The target was an endonuclease domain-containing protein from the bacterial candidate phyla.

Target sequence: MLRYSVTNRHTPKTKFAKTLRKRQTPGEKALWKAIRAKRFHGIKFRRQVPVGPYIADFLCVSKKIIIEIDGDSHCFANAKIHDRKREDYLRSEGFEVLRFGNGQTVESLENVLSQIYNAICKD

Starting minibinder sequence: PHKSPENERLEDEFEKEIAKEFKKAKKNGESLDDFAKRIEAKLEEYKKLVGNDPVHVAYLEDLATEKIDEYEEVDKALLAKAAKKNN

Here is the predicted structure of the unmutated complex.
Amino acid sequence: MLRYSVTNRHTPKTKFAKTLRKRQTPGEKALWKAIRAKRFHGIKFRRQVPVGPYIADFLCVSKKIIIEIDGDSHCFANAKIHDRKREDYLRSEGFEVLRFGNGQTVESLENVLSQIYNAICKD
Amino acid sequence: PHKSPENERLEDEFEKEIAKEFKKAKKNGESLDDFAKRIEAKLEEYKKLVGNDPVHVAYLEDLATEKIDEYEEVDKALLAKAAKKNN
Repeated sequence: MLRYSVTNRHTPKTKFAKTLRKRQTPGEKALWKAIRAKRFHGIKFRRQVPVGPYIADFLCVSKKIIIEIDGDSHCFANAKIHDRKREDYLRSEGFEVLRFGNGQTVESLENVLSQIYNAICKD
Repeated sequence: PHKSPENERLEDEFEKEIAKEFKKAKKNGESLDDFAKRIEAKLEEYKKLVGNDPVHVAYLEDLATEKIDEYEEVDKALLAKAAKKNN
């Protein structure tokens, strides 16, 4: 692995990258199924979208809303400084950020969708 | 932040086209393999139409993947029904 190889410089579009985009937590999967393909009030969402140095879980481009599904260790909240840097950046770019727990999203999907709807329909 | 009105329109068109293909395949009892091949061919067509823009390509791939996964469930249900009938 220490050997310099020019062939390792290319950035192939690989099955590995597709596999990573395919791997979703249960909460992410449940939410995506509900909002994909404009199923949620005709609004287009994208998932796993680069926004600056970050990857947004879900993005509503027309409303500048980012939705983040935190892992089951969400109650740790020990990464508050890192979360603040992320939020500060995203807000400086004009996005509103909504955050939900993975378990919350699985167990209370309709409540999560209601909160998303309220954020979209503010104003 | 990914604004290309033509590429957005192409994404919407692709979504409608694969939904039509799904309904037709389900009605005709098409195999999962044949359905997936047609969806993948249409995906490659639309990737070129959006100029291989990575953001739009990712969205098209999501739509195609989800549609194939949906058809996989249809195919599983048909196979399960056939297995029960043989008993």

All structures and binding outcomes described here were computed, and none was measured.

The first design put phenylalanine in place of Lys3, a binder loop residue that had no steady contact with the target. Against the starting sequence, predicted binding was stronger. The new ring lay against the target's Arg46, Leu59 and Val61, and the binder shifted, gaining contacts with target residues Thr14, Arg21 and Trp32. An aromatic ring probably suited this partly nonpolar patch better than a positive side chain beside an arginine. This design became the parent, the best so far and the base for further swaps.

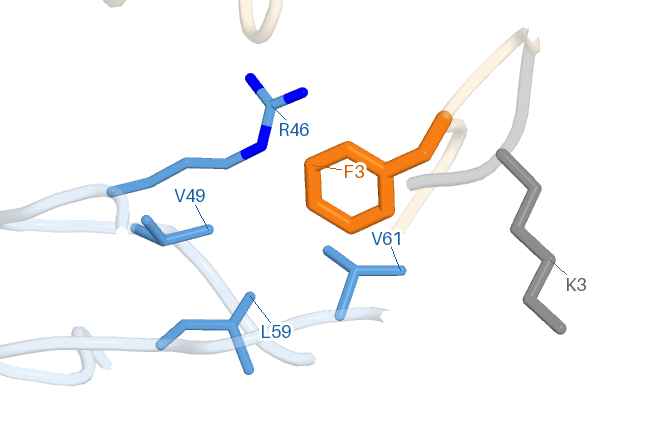
Phenylalanine (orange) in place of Lys3 (gray) near target residues Arg46, Val49, Leu59 and Val61 (blue), with the old binder laid onto the new pose. Throughout, dashed lines are the polar contacts of just the one model drawn; the text follows the consensus of the predictions, so the two can differ.

Histidine went in place of Asp75, which sat in the binder's third helix and only grazed the target's Thr11. The swap produced essentially unaltered predicted binding. The histidine found no lasting partner, and the binder moved, shedding contacts with the target's Thr14, Arg21 and Ala37. The aspartate had apparently contributed little, and the parent was kept.

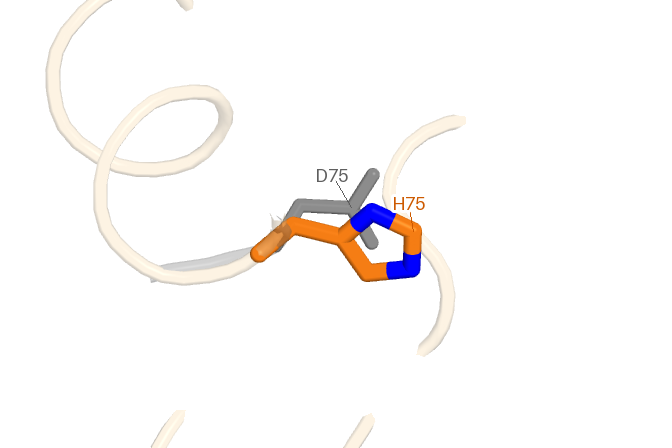
Histidine in place of Asp75, with the old binder laid onto the new pose and no target residue close enough to draw.

In the binder's first helix, aspartate was tried in place of Glu15, which had rested against the target's Ala37. In this variant, the modelled interaction was strengthened. The shorter acid only brushed Ala37, while binder Leu63 settled against that alanine and contacts with the target's Thr14, Arg21 and Trp32 fell away. Shortening the side chain may have let a nonpolar partner reach the alanine's methyl group. Asp15 was carried forward.

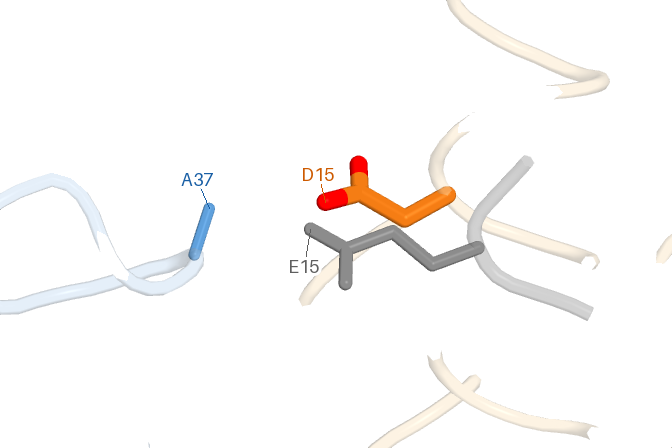
Aspartate in place of Glu15, beside the target's Ala37.

The next design had tryptophan in place of Thr65, a third-helix residue that touched the target's Ala17 in the parent. Compared with that parent, predicted binding was about equivalent. The pose shifted and the large ring leaned on the target's Arg21, so one contact seemed to have been traded for another of similar worth. Thr65 stayed.

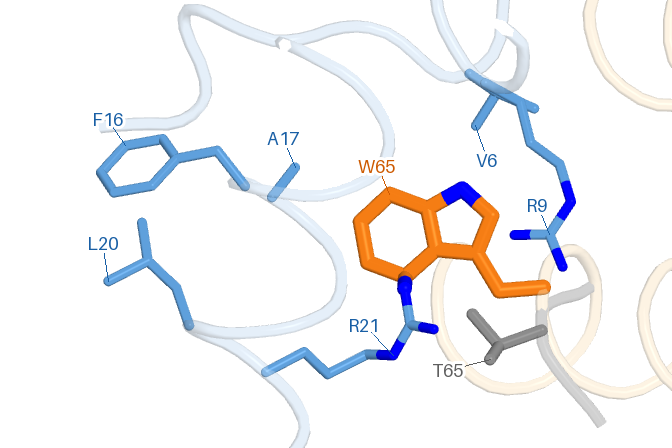
Tryptophan in place of Thr65, with target residues Val6, Arg9, Phe16, Ala17, Leu20 and Arg21.

One position along, aspartate went in place of Glu66, which lay against the target's Arg36 and formed a salt bridge with it, a close pairing of opposite charges. The result was much the same computed binding. Asp66 kept both interactions and added a hydrogen bond to the target's Trp32. The length of the acid appeared to matter little here, and the swap was not adopted.

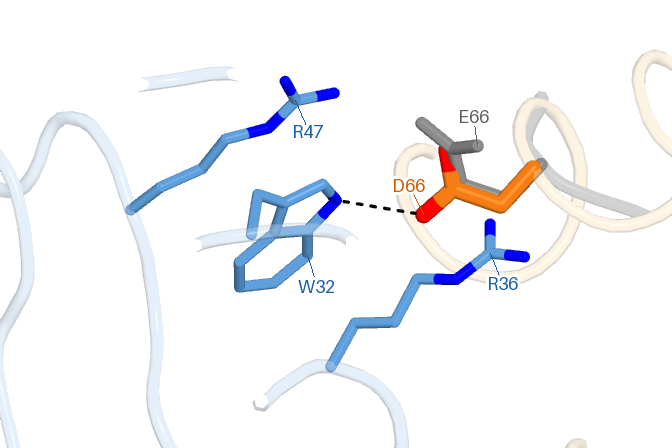
Aspartate in place of Glu66, with target residues Trp32, Arg36 and Arg47.

Alanine was put in place of Asp12, a first-helix residue that formed salt bridges with the target's Lys38 and Lys44. In the alanine variant, the predicted interaction was weakened. Ala12 made no steady contact, and as the binder shifted, its Glu8 lost a backbone hydrogen bond to Lys44 while its Leu43 reached the target's Phe16. In this parent, the aspartate may have helped seat the helix against the lysines. It was retained.

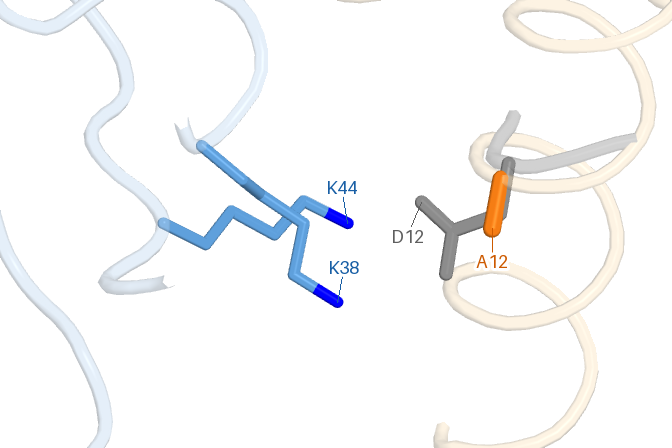
Alanine in place of Asp12, with the target's Lys38 and Lys44.

Another design placed arginine in place of Glu66, the binder's acidic partner for target Arg36. Relative to the parent, predicted binding was far weaker. No reliable arrangement of the complex emerged, so there were no new contacts to read. A plausible cause was the arrival of a long, positive side chain beside Arg36, where it could both crowd and repel. The parent stood.

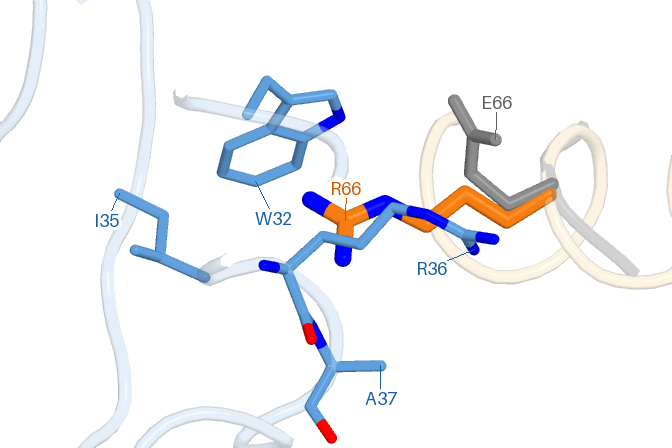
Arginine in place of Glu66, with the variant laid onto the parent's pose near target residues Trp32, Ile35, Arg36 and Ala37.

Alanine in place of Glu66 altered the same pairing with the target's Arg36. What this swap produced was tighter predicted binding. Ala66 still touched Arg36, although it could form no salt bridge. Since the shorter acid had made no difference and arginine had done great harm, the position seemed to prefer a small neutral residue. Alanine favors helices and avoids the cost of stripping water from a charge, either of which might have outweighed the lost bridge. This design became the parent.

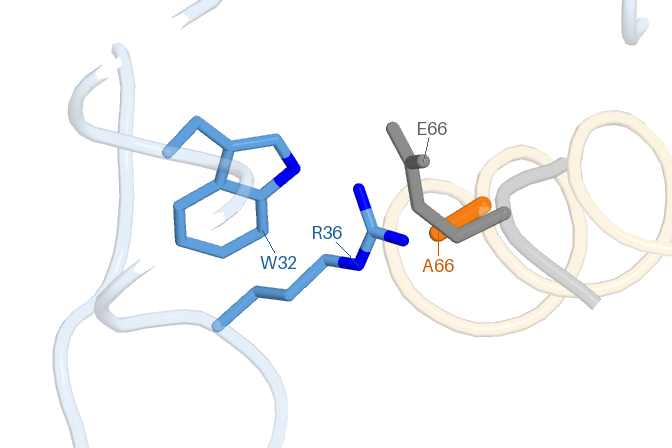
Alanine in place of Glu66, with the target's Trp32 and Arg36.

Back in the first helix, aspartate went in place of Glu11, which made salt bridges with the target's Lys44 and Arg46. In this design, the modelled interaction was greatly weakened. Asp11 nevertheless kept both bridges, and binder Glu40 gained contact with the target's Phe16, so the contacts alone did not explain the loss. The pose did shift, perhaps because the shorter acid could reach its partners only by pulling the helix into a poorer position. Glu11 was kept.

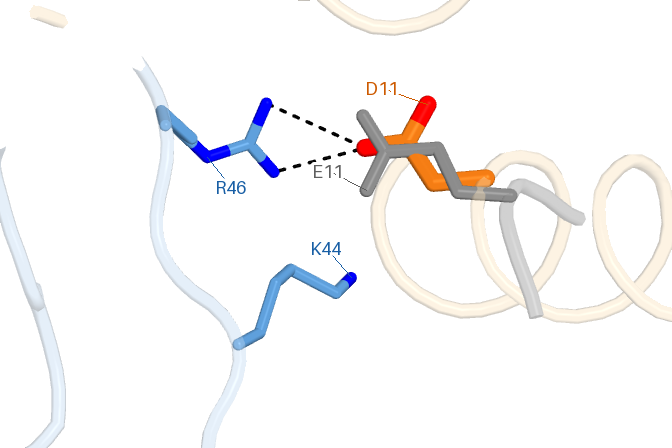
Aspartate in place of Glu11, with the target's Lys44 and Arg46.

Valine was tried in place of Tyr59, whose ring projected from the third helix onto the target's Lys44 and Arg46. Set against the parent, this design was predicted to bind far more weakly, and it could not be placed on the target with confidence. A broad aromatic face can support the long side chains of lysine and arginine and attract their charges. Valine probably lacked the reach to do so, and it is also less suited to a helix. The swap was dropped.

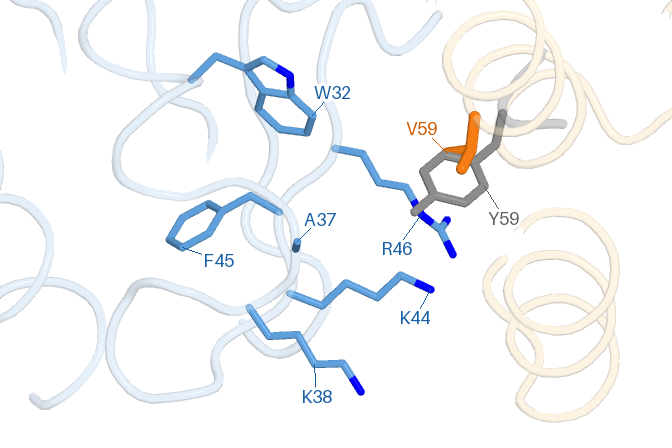
Valine in place of Tyr59, with target residues Trp32, Ala37, Lys38, Lys44, Phe45 and Arg46.

In the binder's second helix, threonine went in place of Glu40, which made only glancing contact with the target's Thr14. This left expected binding about where it had been. The pose changed, bringing both Thr40 and binder Ile68 against the target's Phe16. Those added contacts gave no clear advantage, and the parent was unchanged.

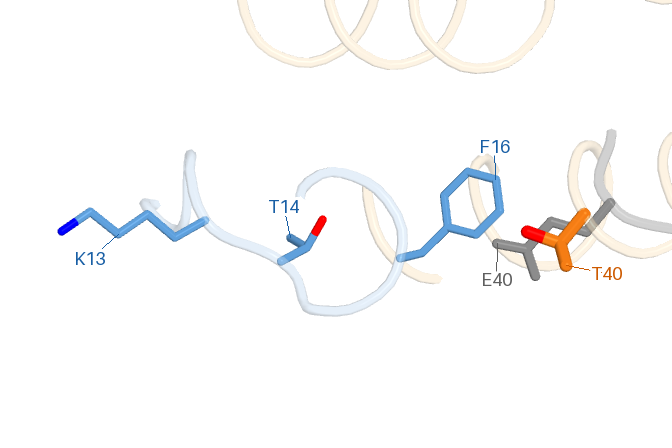
Threonine in place of Glu40, with target residues Lys13, Thr14 and Phe16.

Glutamate in place of Asp12 lengthened the acid that bridged the target's Lys38 and Lys44. In the glutamate variant, the computed interaction was weakened. Glu12 held only Lys38, and in the shifted pose binder Glu8 also lost a salt bridge to Lys44. The charge was the same, so the extra length probably fitted poorly between the lysines. Asp12 stayed.

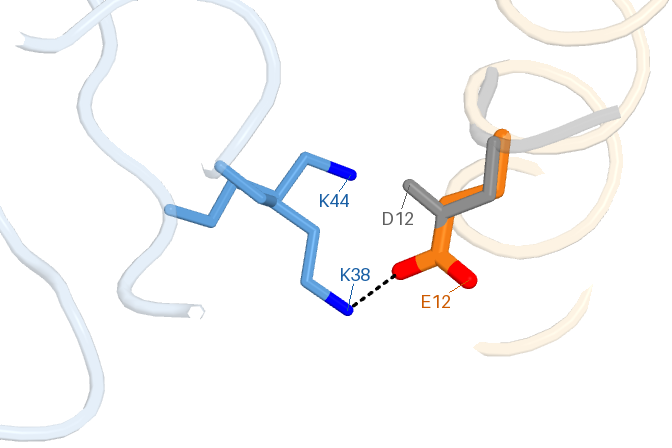
Glutamate in place of Asp12, with the target's Lys38 and Lys44.

Asparagine in place of Asp12 presented the same target lysines with a neutral side chain of similar shape. Versus the parent, predicted binding was weaker. Asn12 made a hydrogen bond to Lys44 where the salt bridges had been, and the binder moved so that its Pro1 met the target's Pro50. As with alanine and glutamate, the loss came with a change of pose, which suggested that the seating of the helix was at stake. The swap was set aside.

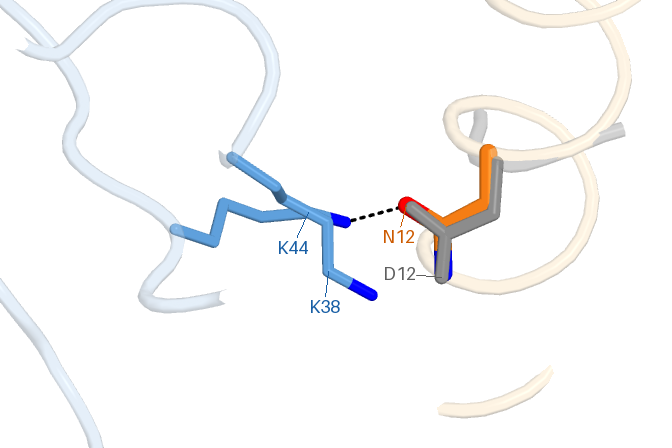
Asparagine in place of Asp12, with the target's Lys38 and Lys44.

Phenylalanine went in place of Leu63, the third-helix residue resting on the target's Ala37. The swap yielded tighter modelled binding. Phe63 stayed on Ala37 while the binder adjusted: its Phe3 reached target Val49, its Glu11 lay against target Lys44, and its Asp15 formed a salt bridge with target Lys38. Binder Glu70 gave up its bridge to target Arg36. The larger ring may have helped mainly by improving the fit of these other residues. Phe63 was carried forward.

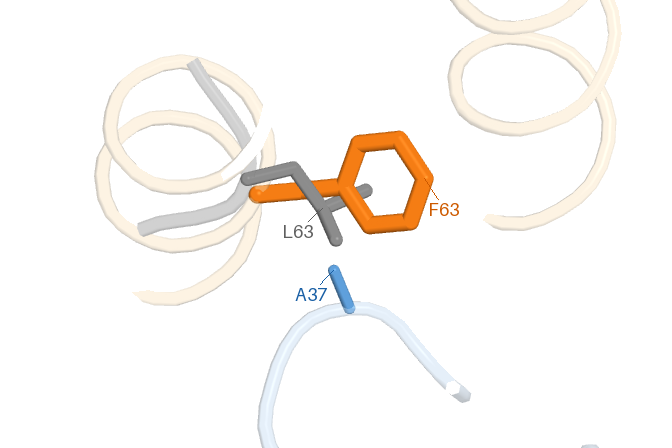
Phenylalanine in place of Leu63, beside the target's Ala37.

Further along that helix, methionine was put in place of Ile68, which touched the target's Phe16. In this variant, the predicted interaction was preserved. Met68 met the same ring despite a shift in pose, suggesting that either nonpolar side chain could serve there. The parent kept its isoleucine.

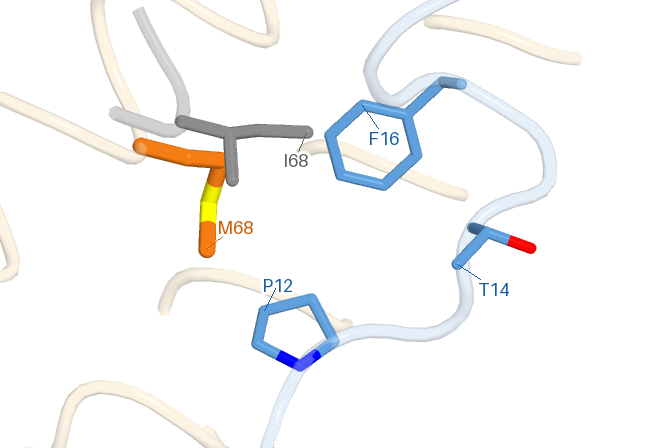
Methionine in place of Ile68, with target residues Pro12, Thr14 and Phe16.

Serine was then tried in place of Asp12, which still bridged the target's Lys38 and Lys44. Against the parent, computed binding was roughly equivalent. Ser12 had no steady partner, binder Glu8 lost its backbone hydrogen bond, and contacts with the target's Val49 and Phe16 disappeared, while binder Pro1 reached target Val51. These contacts did not account for the tolerance. Unlike the other swaps at this position, serine left the pose in place, perhaps because the parent now had Phe63, but the effects of serine and the newer parent could not be separated. Asp12 remained.

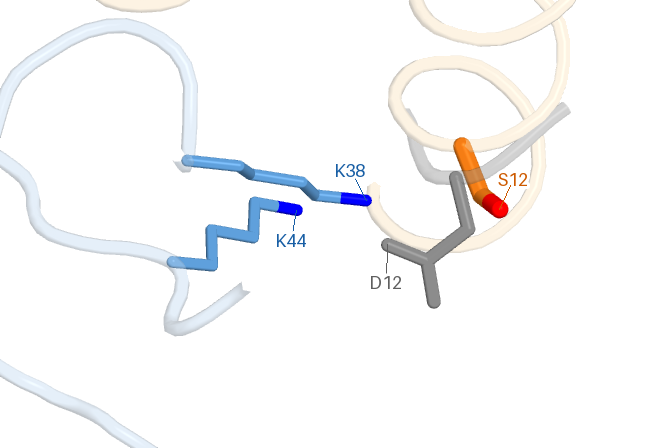
Serine in place of Asp12, with the target's Lys38 and Lys44.

Serine also went in place of Glu8, a first-helix residue joined to the target's Lys44 by a backbone hydrogen bond. What this produced was little change in predicted binding. Ser8 kept the bond, although the binder shifted and its Ile68 left the target's Phe16. The bond apparently did not require a long acidic side chain. The parent was retained.

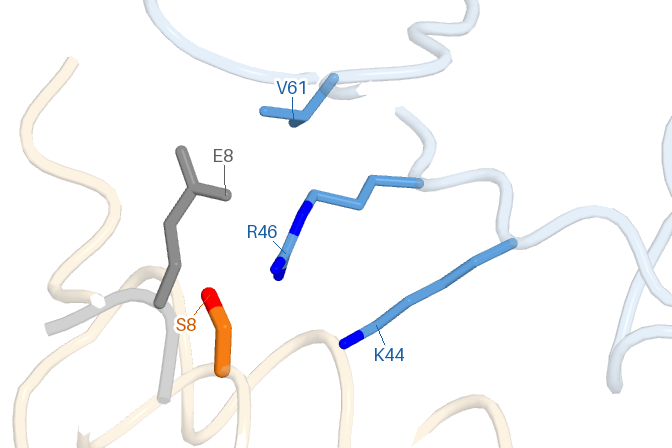
Serine in place of Glu8, with target residues Lys44, Arg46 and Val61.

Tryptophan was put in place of Phe3, the binder loop residue lying against the target's Arg46, Val49, Leu59 and Val61. In the tryptophan variant, the modelled interaction was maintained. The bigger ring touched the same residues, so phenylalanine probably already covered the useful part of the patch. Phe3 stayed.

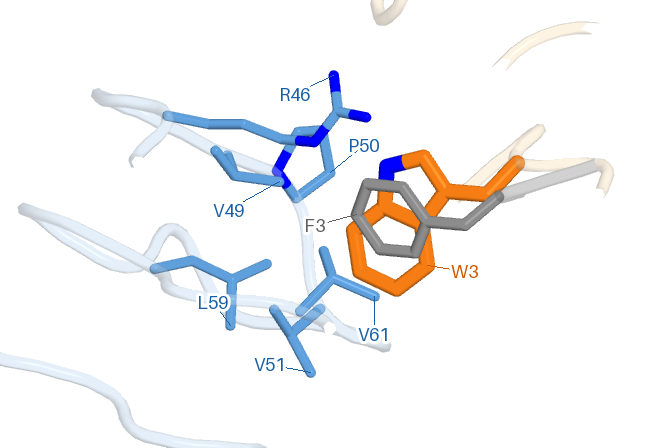
Tryptophan in place of Phe3, with target residues Arg46, Val49, Pro50, Val51, Leu59 and Val61.

The best design overall carried phenylalanine in place of Lys3, aspartate in place of Glu15, phenylalanine in place of Leu63 and alanine in place of Glu66. It was predicted to bind far better than the start, with a confidently modelled interface.

Final sequence: PHFSPENERLEDEFDKEIAKEFKKAKKNGESLDDFAKRIEAKLEEYKKLVGNDPVHVAYLEDFATAKIDEYEEVDKALLAKAAKKNN

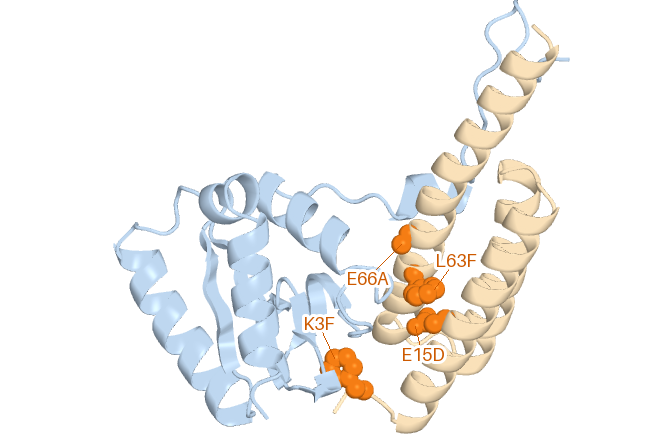
The whole final complex, with the target pale blue, the binder pale orange and the side chains that differ from the start as orange spheres.

The predictions favored a binder that met this target's positive surface with well-placed acids and aromatic rings. The target's Lys44 and Arg46 were best served by glutamate at binder position 11 and tyrosine at 59. Position 3 benefited from an aromatic ring over the target's Val49, Leu59 and Val61, position 63 from phenylalanine against target Ala37, and position 66 from alanine beside target Arg36. Aspartate was preferred to glutamate at binder positions 12 and 15, near target Lys38, although serine was tolerated at 12 in the last parent. Binder Asp62, Asp69 and Glu70 paired with target Arg47, Arg36 and Arg39, respectively, but were never varied, while the swaps tried at 8, 40, 65, 68 and 75 made little difference. The changes the predictions most disfavored were shortening the acid at 11, exchanging the ring at 59 for valine, and placing positively charged arginine at 66.